# Antibody substitutions against a DUF4177 domain-containing protein from Hymenobacter

Target sequence: MSFTFTKSLLVAGLLAGGAAFTPAKAQAPGNYTYQLVTTIESVVPGGFGRSKVSYTPAFKGVKEAPMENLFSLTGLNMANLQKNEETIVALTQQMAADGYELVQALPLTSSIQGSGIFMTRYIFRKGK

Starting antibody Fv, with heavy (HC) and light (LC) chains each numbered sequentially: VH: QVQLVQSGAEVKKPGSSVKVSCKASGGSSIYLATNWVRQAPGQGLEWMGGIIPFFDIANYAQKFQGRVTITADKSTSTAYMELSSLRSEDTAVYYCARGDEEDPPTDNALGVWGQGTTVTVSS VL: QSVLTQPPSASGTPGQRVTISCSGSSSNIGDYDVNWYQQLPGTAPKLLIYDNNKRPSGVPDRFSGSKSGTSASLAISGLQSEDEADYYCAALDDSLKEYVFGGGIKLTVL

Folding the sequences together gives this model.
């Protein structure tokens, strides 16, 4: 069980048990800065389309950057998939270094006929 | 080692349809696309389209859009190309082709080819 | 007529070097790697060169490919009689959204 402490209770009691018993300081509701990261990966047969990652708002001056298309003439491109995973790991580590935590990753539908994309929205936040 | 085995030769009348099969022997990745390429007598190679079985997503050359249907049956490792409203200029050898998963895999190179299926359209 | 242009024929004598050209545009060879296919008479095409200059297993090193700008070349050194075949360049074309073959070139070994 994580400690289920309220933030207002715990200043004195938390010191007795060392760091393992100190609850994380809760943030007040609505006191977060949010950063969205959306990946758009093309799954068009033949390897067409333009895969990218998008940042909202811009992150360190970047609004978007290219990513690899997941398909090629010959099918699923495993090397491109691996490159995109490395990109997602790198951006996640950059968010963590800047104090953001991942709140949720939302797979968005790719059921739109003719679009041929996989879209994932990552929601990050940090305390103000 | 994957081999692509195609259905046998066909003689068709104008206005009819033909459906050519392409079976991958020895186990086949459902993530690999099967492409279809035709060659009229004395002519060059012409890409028709392809399909990735896992995603059931097909792509077609504009010249054949509306007349060609490419499908796949994952359970039998078999792809199909159906060409409708046949004309005499559709007389050709029809090949299936795909990427070679062996050393190294390539994005756009067709390393494995079927033996070809001759389709003759005559009245 | 293909957007990839090849001369209709070429010839050479055994032991010589022959260069086969393929001309395209920025929408194909300019942006995408070139593959080469060999077709012996009465047979299916065979992948000869991929990704501009790489050889599949079993293709002799006397076959080589190169690309410059919107043009590609296949060179055959030490020409042999069994090299008599049709040769096709191929690439993706982003304007057409298609895989495109050149018109093919018939190589005759004299």
């Amino acid at each position: 069980m994580s400690f289920t402490f309220t933030k207002s209770l715990l200043v004195a009691g938390l010191l007795a048990g060392g760091a393992a018993f100190t609850p994380a300081k809760a943030q007040a509701p609505g006191n977060y800065t949010y950063q969205l990261v959306t990946t758009i990966e093309s799954v068009v047969p033949g390897g067409f389309g333009r895969s990218k990652v998008s940042y909202t708002p811009a992150f360190k001056g970047v609004k978007e950057a290219p990513m690899e298309n997941l398909f090629s003439l010959t099918g699923l491109n495993m090397a491109n998939l691996q490159k995109n995973e490395e990109t997602i790991v790198a951006l996640t580590q950059q968010m963590a270094a800047d104090g953001y935590e991942l709140v949720q990753a939302l797979p968005l539908t790719s059921s739109i006929q003719g679009s041929g994309i996989f879209m994932t929205r990552y929601i990050f936040r940090k305390g103000k | 080692q994957v081999q692509l085995v195609q259905s046998g030769a066909e003689v068709k009348k104008p206005g009819s349809s033909v459906k050519v099969s392409c079976k991958a022997s020895g186990g086949s990745s459902i993530y690999l696309a099967t492409n279809w390429v035709r060659q009229a007598p004395g002519q060059g190679l012409e890409w028709m389209g392809g399909i990735i079985p896992f995603f059931d997503i097909a792509n077609y050359a504009q010249k054949f859009q509306g007349r060609v249907t490419i499908t796949a049956d994952k359970s039998t490792s078999t792809a199909y190309m159906e060409l409708s409203s046949l004309r005499s200029e559709d007389t050709a050898v029809y090949y299936c082709a795909r990427g070679d998963e062996e050393d190294p895999p390539t994005d756009n190179a067709l390393g494995v080819w079927g033996q070809g299926t001759t389709v003759t359209v005559s009245s | 007529q293909s957007v990839l242009t090849q001369p209709p024929s070429a010839s050479g004598t055994p032991g010589q070097r022959v260069t086969i050209s393929c001309s395209g545009s920025s929408s194909n060879i300019g942006d995408y790697d070139v593959n080469w296919y060999q077709q012996l008479p009465g047979t299916a095409p065979k992948l000869l060169i991929y990704d501009n200059n790489k050889r599949p297993s079993g293709v002799p090193d006397r076959f080589s490919g190169s690309k410059s700008g919107t043009s590609a070349s296949l060179a055959i050194s030490g020409l042999q009689s069994e090299d008599e075949a049709d040769y096709y360049c191929a690439a993706l074309d982003d304007s057409l959204k298609e895989y495109v073959f050149g018109g093919g070139i018939k190589l005759t070994v004299l």

All structures and outcomes here are predicted by computation, and none has been measured.

## HC I52L and D107Q

HC I52L with D107Q comes out level with the starting design, which remains the current lead. Leucine rests against target F71 and G75 as isoleucine does. Glutamine keeps the main-chain hydrogen bonds to target S72, L73 and T74, while its side-chain bond moves from target N77 to S72. HC W47 loses contact with target L73.

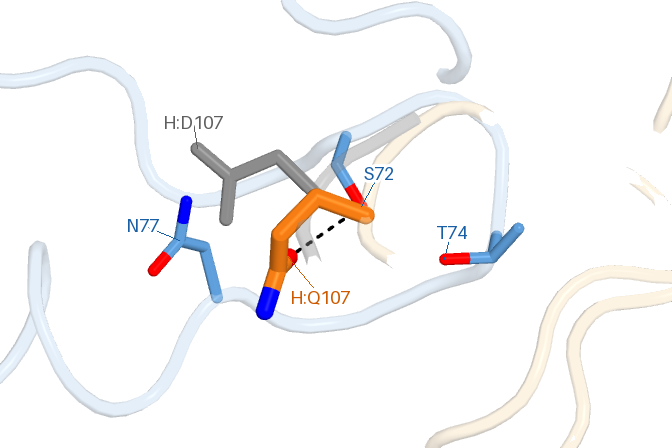
HC D107Q beside target S72, T74 and N77, with the old side chain gray, the new one orange and the target blue. These views use one predicted model apiece and draw its polar contacts as dashes; some don't hold up in repeat predictions, and the text doesn't count them.

## HC I57L and LC D93K

HC I57L with LC D93K is disfavored by the calculation. Originally the isoleucine meets target P45 and the aspartate grazes target F48. The mutant cannot be placed reliably, so its contacts offer no explanation.

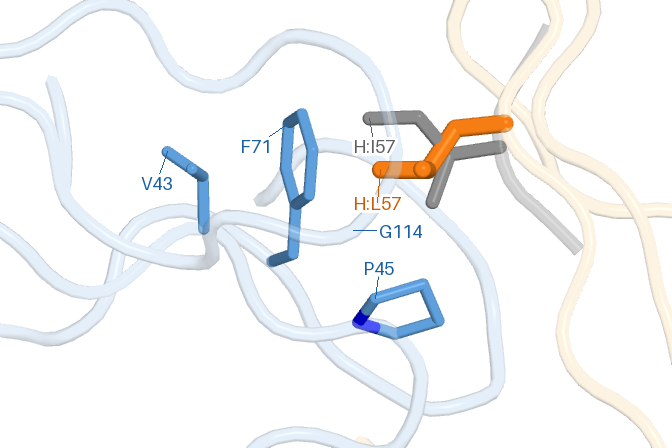
HC I57L with target V43, P45 and F71.

## LC D93F and Y99I

LC D93F plus Y99I comes out far behind in the prediction. LC Y99 normally lies against target L73, and the smaller isoleucine may cover it poorly. With no dependable model of the complex, however, the added bulk at LC 93 is also suspect.

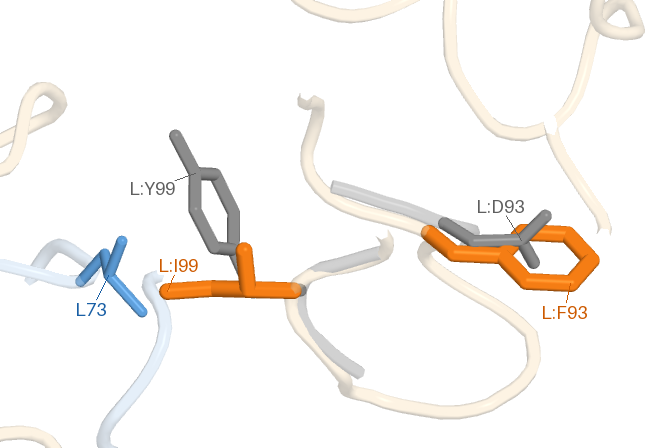
LC Y99I and D93F, overlaid on the earlier pose, with target L73.

## HC I57M and LC K97I

HC I57M with LC K97I leaves the prediction essentially unchanged. The flexible methionine reaches target F71 as well as P45, and isoleucine takes over lysine's contact with target F48. Neither substitution is kept.

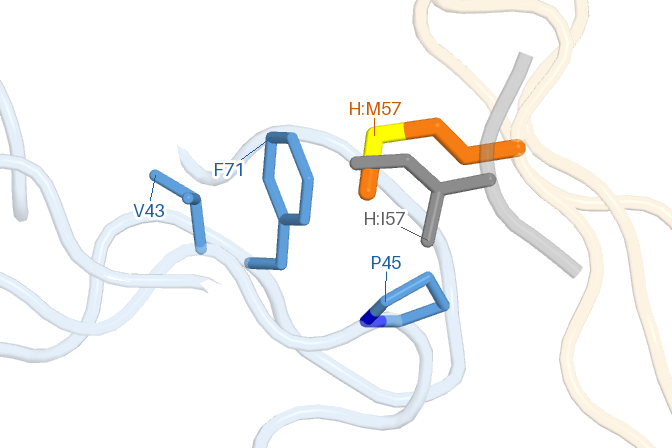
HC I57M with target V43, P45 and F71.

## HC T106I and D107H

HC T106I with D107H is favored by the calculation and becomes the current lead. Both positions preserve their main-chain hydrogen bonds to the target S72–T74 loop. Histidine bonds to target N77 as aspartate does, but now leans on that residue instead of target S72. Its ring may fit better there, though the two substitutions' effects cannot be separated.

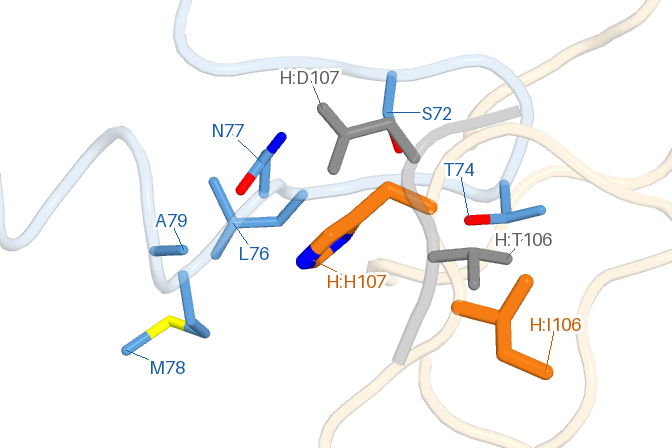
HC D107H and T106I with target S72, T74 and N77.

## HC I57M, HC D103E and LC D94E

Combining HC I57M, HC D103E and LC D94E makes no appreciable difference. Methionine again adds target F71, and HC 103 still has no stable partner. LC E94 bonds to the backbone of target G49, and LC D31 gains a salt bridge to target R50, while HC F55 loses target F118. Extra polar contacts need not improve a design.

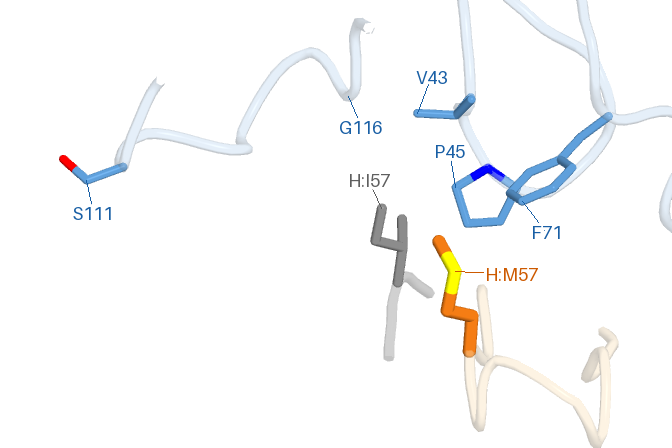
HC I57M with target V43, P45 and F71.

## HC L32Q, HC F55Y and LC Y99H

With HC L32Q, HC F55Y and LC Y99H, the mutant falls behind the current lead. HC 32 stays peripheral, and histidine still meets target L73. Tyrosine keeps target F71 but loses F118, and HC N59 no longer rests on target P45. Poorer nonpolar contact may outweigh the new LC bonds to target G49 and R50.

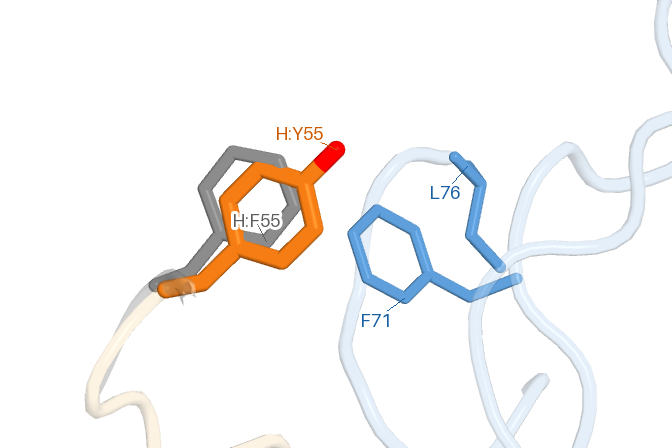
HC F55Y with target F71 and L76, the earlier binder overlaid on the new pose.

## HC G50E and N108D

HC G50E with N108D is neither favored nor disfavored. Glutamate reaches target P45 and L73 and bonds to the backbone of target G46. Aspartate preserves asparagine's contact and hydrogen bond with target L73, while HC F55 loses target F118. The cost of drawing two carboxylates out of water may cancel the gains.

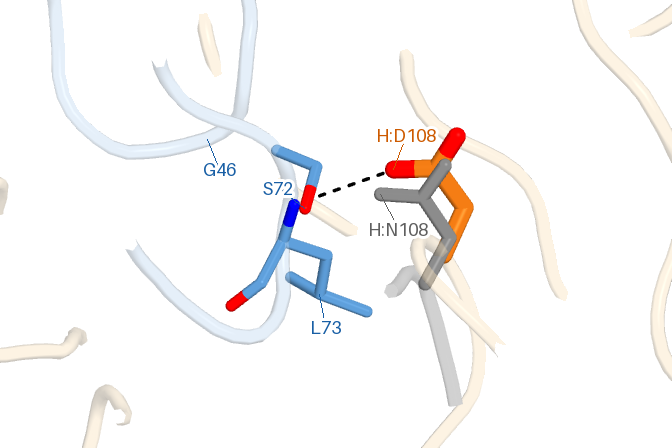
HC N108D with target G46, S72 and L73.

## HC L32Y, HC I57M and LC K97E

HC L32Y, HC I57M and LC K97E together come out ahead in the prediction, and all three join the current lead. The contacts do not reveal why. Before and after, HC 32 skims target T74 and G75, HC 57 meets target P45, and LC 97 lies against target F48.

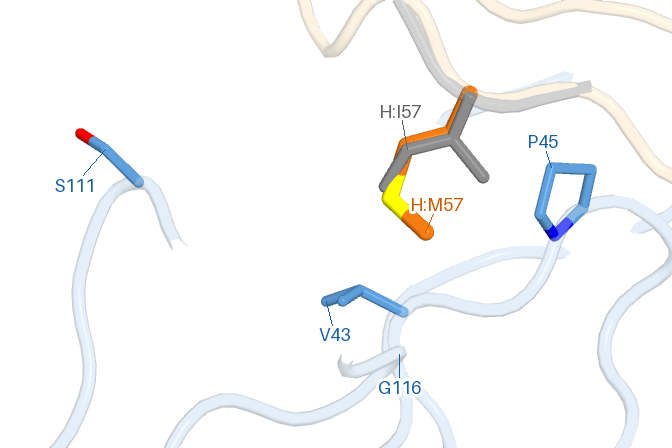
HC I57M with target V43, P45, S111 and G116.

## HC F55R, HC D56E and LC L92V

The mutant carrying HC F55R, HC D56E and LC L92V roughly ties with the current lead. The long arginine keeps target F71, adds V43 and F118, and bonds to the backbone of target S115. HC 56 gives up its main-chain bond to target Q113, while valine retains target F48. The broader contact brings no net advantage.

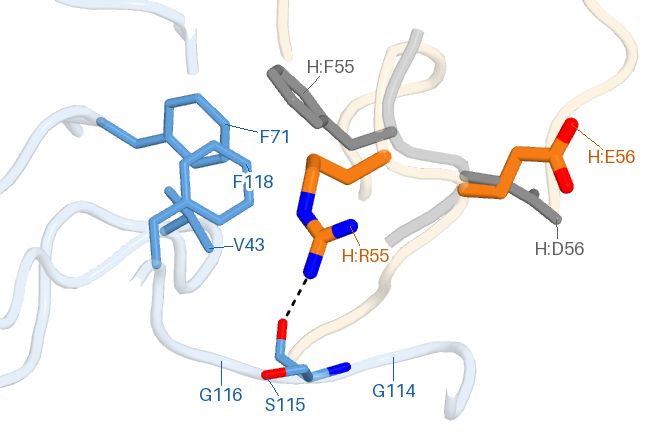
HC F55R and D56E with target V43, F71, S115 and F118.

## LC E98D and Y99F

LC E98D with Y99F has little effect on the calculation. LC 98 remains at the fringe of target F48, and phenylalanine still covers target L73, suggesting that the tyrosine hydroxyl is dispensable. Elsewhere, HC W47 gains target F48 and HC N108 loses its close fit against target L73.

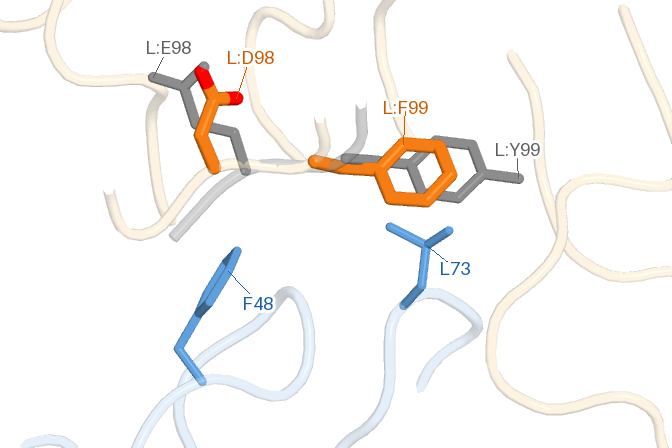
LC Y99F and E98D with target F48 and L73.

## HC Y31M, HC N59P and LC D94L

The combination of HC Y31M, HC N59P and LC D94L is strongly disfavored. In the current lead, HC Y31 and N59 fit against target L76 and P45, respectively, and bond to their backbones, whereas LC D94 only brushes target F48. Proline cannot donate asparagine's hydrogen bond, a plausible cause, but the mutant's placement is too uncertain to tell.

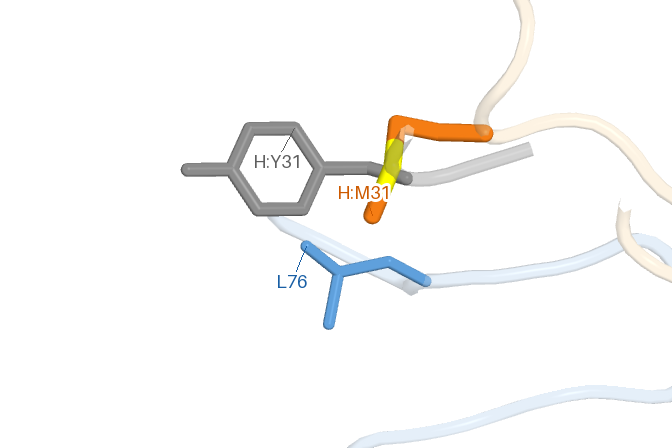
HC Y31M with target L76.

## HC Y32H and N35V

HC Y32H with N35V comes out behind in the prediction. HC 32 remains marginal. Valine still touches target L73 but cannot bond to its backbone as asparagine does. Main-chain bonds from HC I106 to target T74 and from HC H107 to target L73 and T74 also disappear, so HC N35 may hold this loop in register.

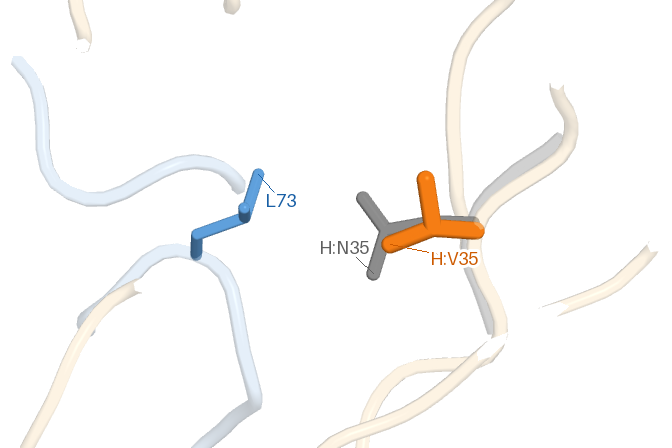
HC N35V with target L73.

## HC F55L, HC H107E and LC E97K

HC F55L, HC H107E and LC E97K together finish about even with the current lead. Leucine maintains contact with target F71, and lysine with target F48. Glutamate stays against target N77, adds a bond to target S72 and keeps the main-chain bonds, which appear to tolerate quite different side chains at HC 107.

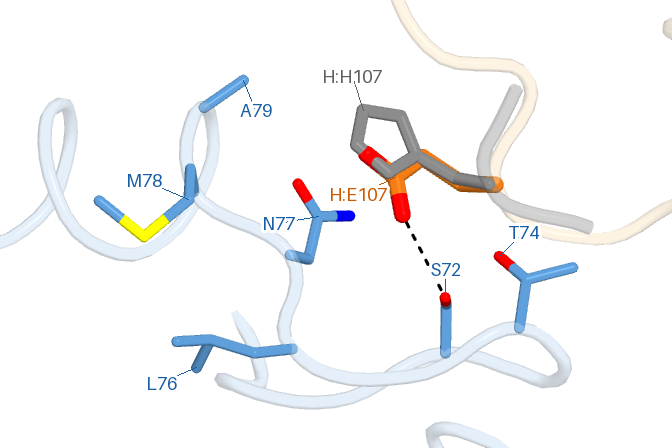
HC H107E with target S72, T74 and N77.

## HC F54W and F55L

HC F54W with F55L is favored by the calculation, and both enter the current lead. HC F54 has no consistent partner, but the larger tryptophan reaches target F71 and F118. Leucine keeps target F71 and adds V43, while HC I52 gains target P45. Fuller coverage of this hydrophobic patch probably explains the advance, although neither substitution is tested alone.

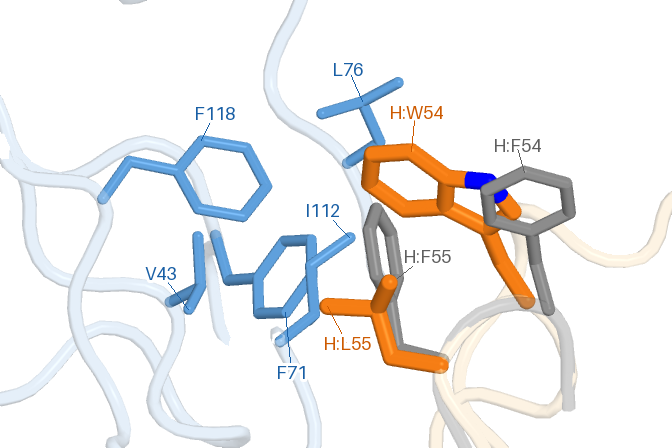
HC F55L and F54W with target V43, F71 and F118.

## HC Y32L, HC I106T and LC E97I

HC Y32L, HC I106T and LC E97I put the mutant behind in the prediction. Contacts at HC 32 and LC 97 persist, but HC 106 loses its main-chain bond to target T74, and HC H107 its bond to target L73. A loosened loop pairing may be responsible. Threonine makes the T74 bond in the starting design, however, so any such effect seems to depend on context.

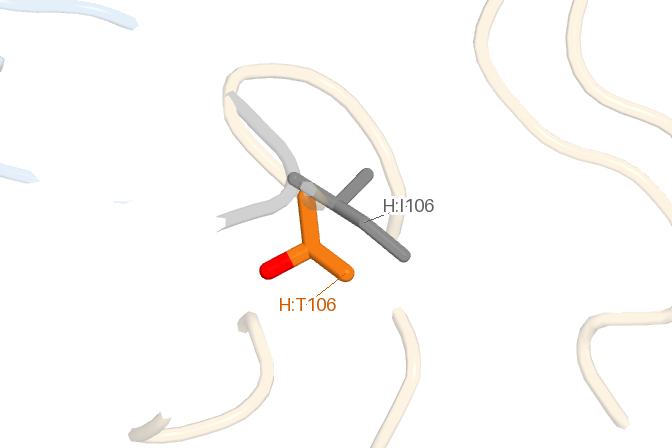
HC I106T, with no target residue near enough to be drawn.

## HC N108L and LC E97I

HC N108L with LC E97I is heavily disfavored by the calculation. Leucine forfeits the hydrogen bond to the backbone of target L73 and only grazes that residue and G46, while isoleucine preserves contact with target F48. The change at HC 108 is the likelier cause, consistent with the tolerance of aspartate, which keeps the bond.

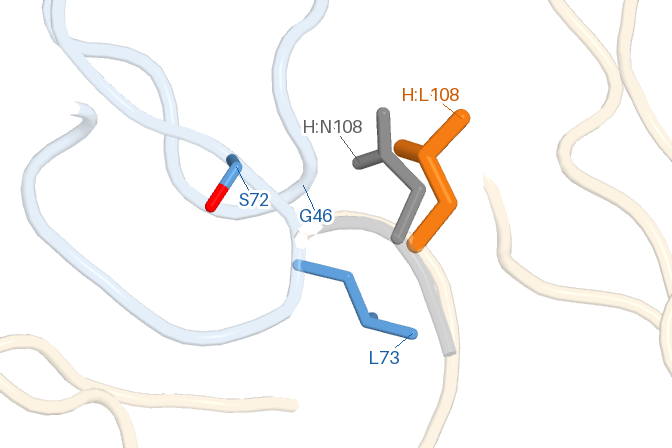
HC N108L with target G46, S72 and L73.

## What the target wants from a binder

The best design carries HC L32Y, F54W, F55L, I57M, T106I and D107H, plus LC K97E. It comes out far ahead of the start, and its interface is predicted with moderate confidence.

Its sequence: VH: QVQLVQSGAEVKKPGSSVKVSCKASGGSSIYYATNWVRQAPGQGLEWMGGIIPWLDMANYAQKFQGRVTITADKSTSTAYMELSSLRSEDTAVYYCARGDEEDPPIHNALGVWGQGTTVTVSS VL: QSVLTQPPSASGTPGQRVTISCSGSSSNIGDYDVNWYQQLPGTAPKLLIYDNNKRPSGVPDRFSGSKSGTSASLAISGLQSEDEADYYCAALDDSLEEYVFGGGIKLTVL

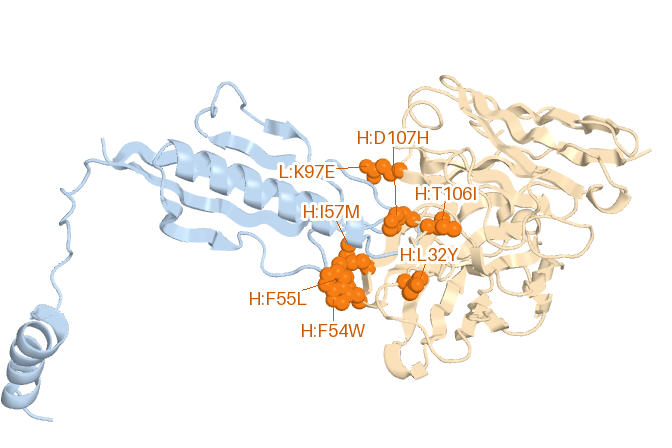
The whole final complex, with the target pale blue, the binder pale orange and side chains that differ from the start as orange spheres.

The predictions favor a binder that grips the target S72–L76 loop with hydrogen bonds, using the main chain at HC 31, 33, 106 and 107 and short polar side chains at HC 35 and 108. Isoleucine and histidine are favored as a pair at HC 106 and 107.

Around that grip, the predictions favor nonpolar cover. HC Y31 meets target L76, while HC L110 and tyrosine or phenylalanine at LC 99 flank target L73. HC I52, W54, L55 and M57 spread over target V43, P45, F71 and F118, with HC N59 bonding to the backbone of P45. LC 92 and 97 meet target F48 and accept some variety.

The main change to avoid is a hydrophobic replacement for the asparagine at HC 35, 59 or 108. Mutants with such a replacement, or with isoleucine or histidine at LC 99, all fall behind in the prediction, although each also carries another substitution.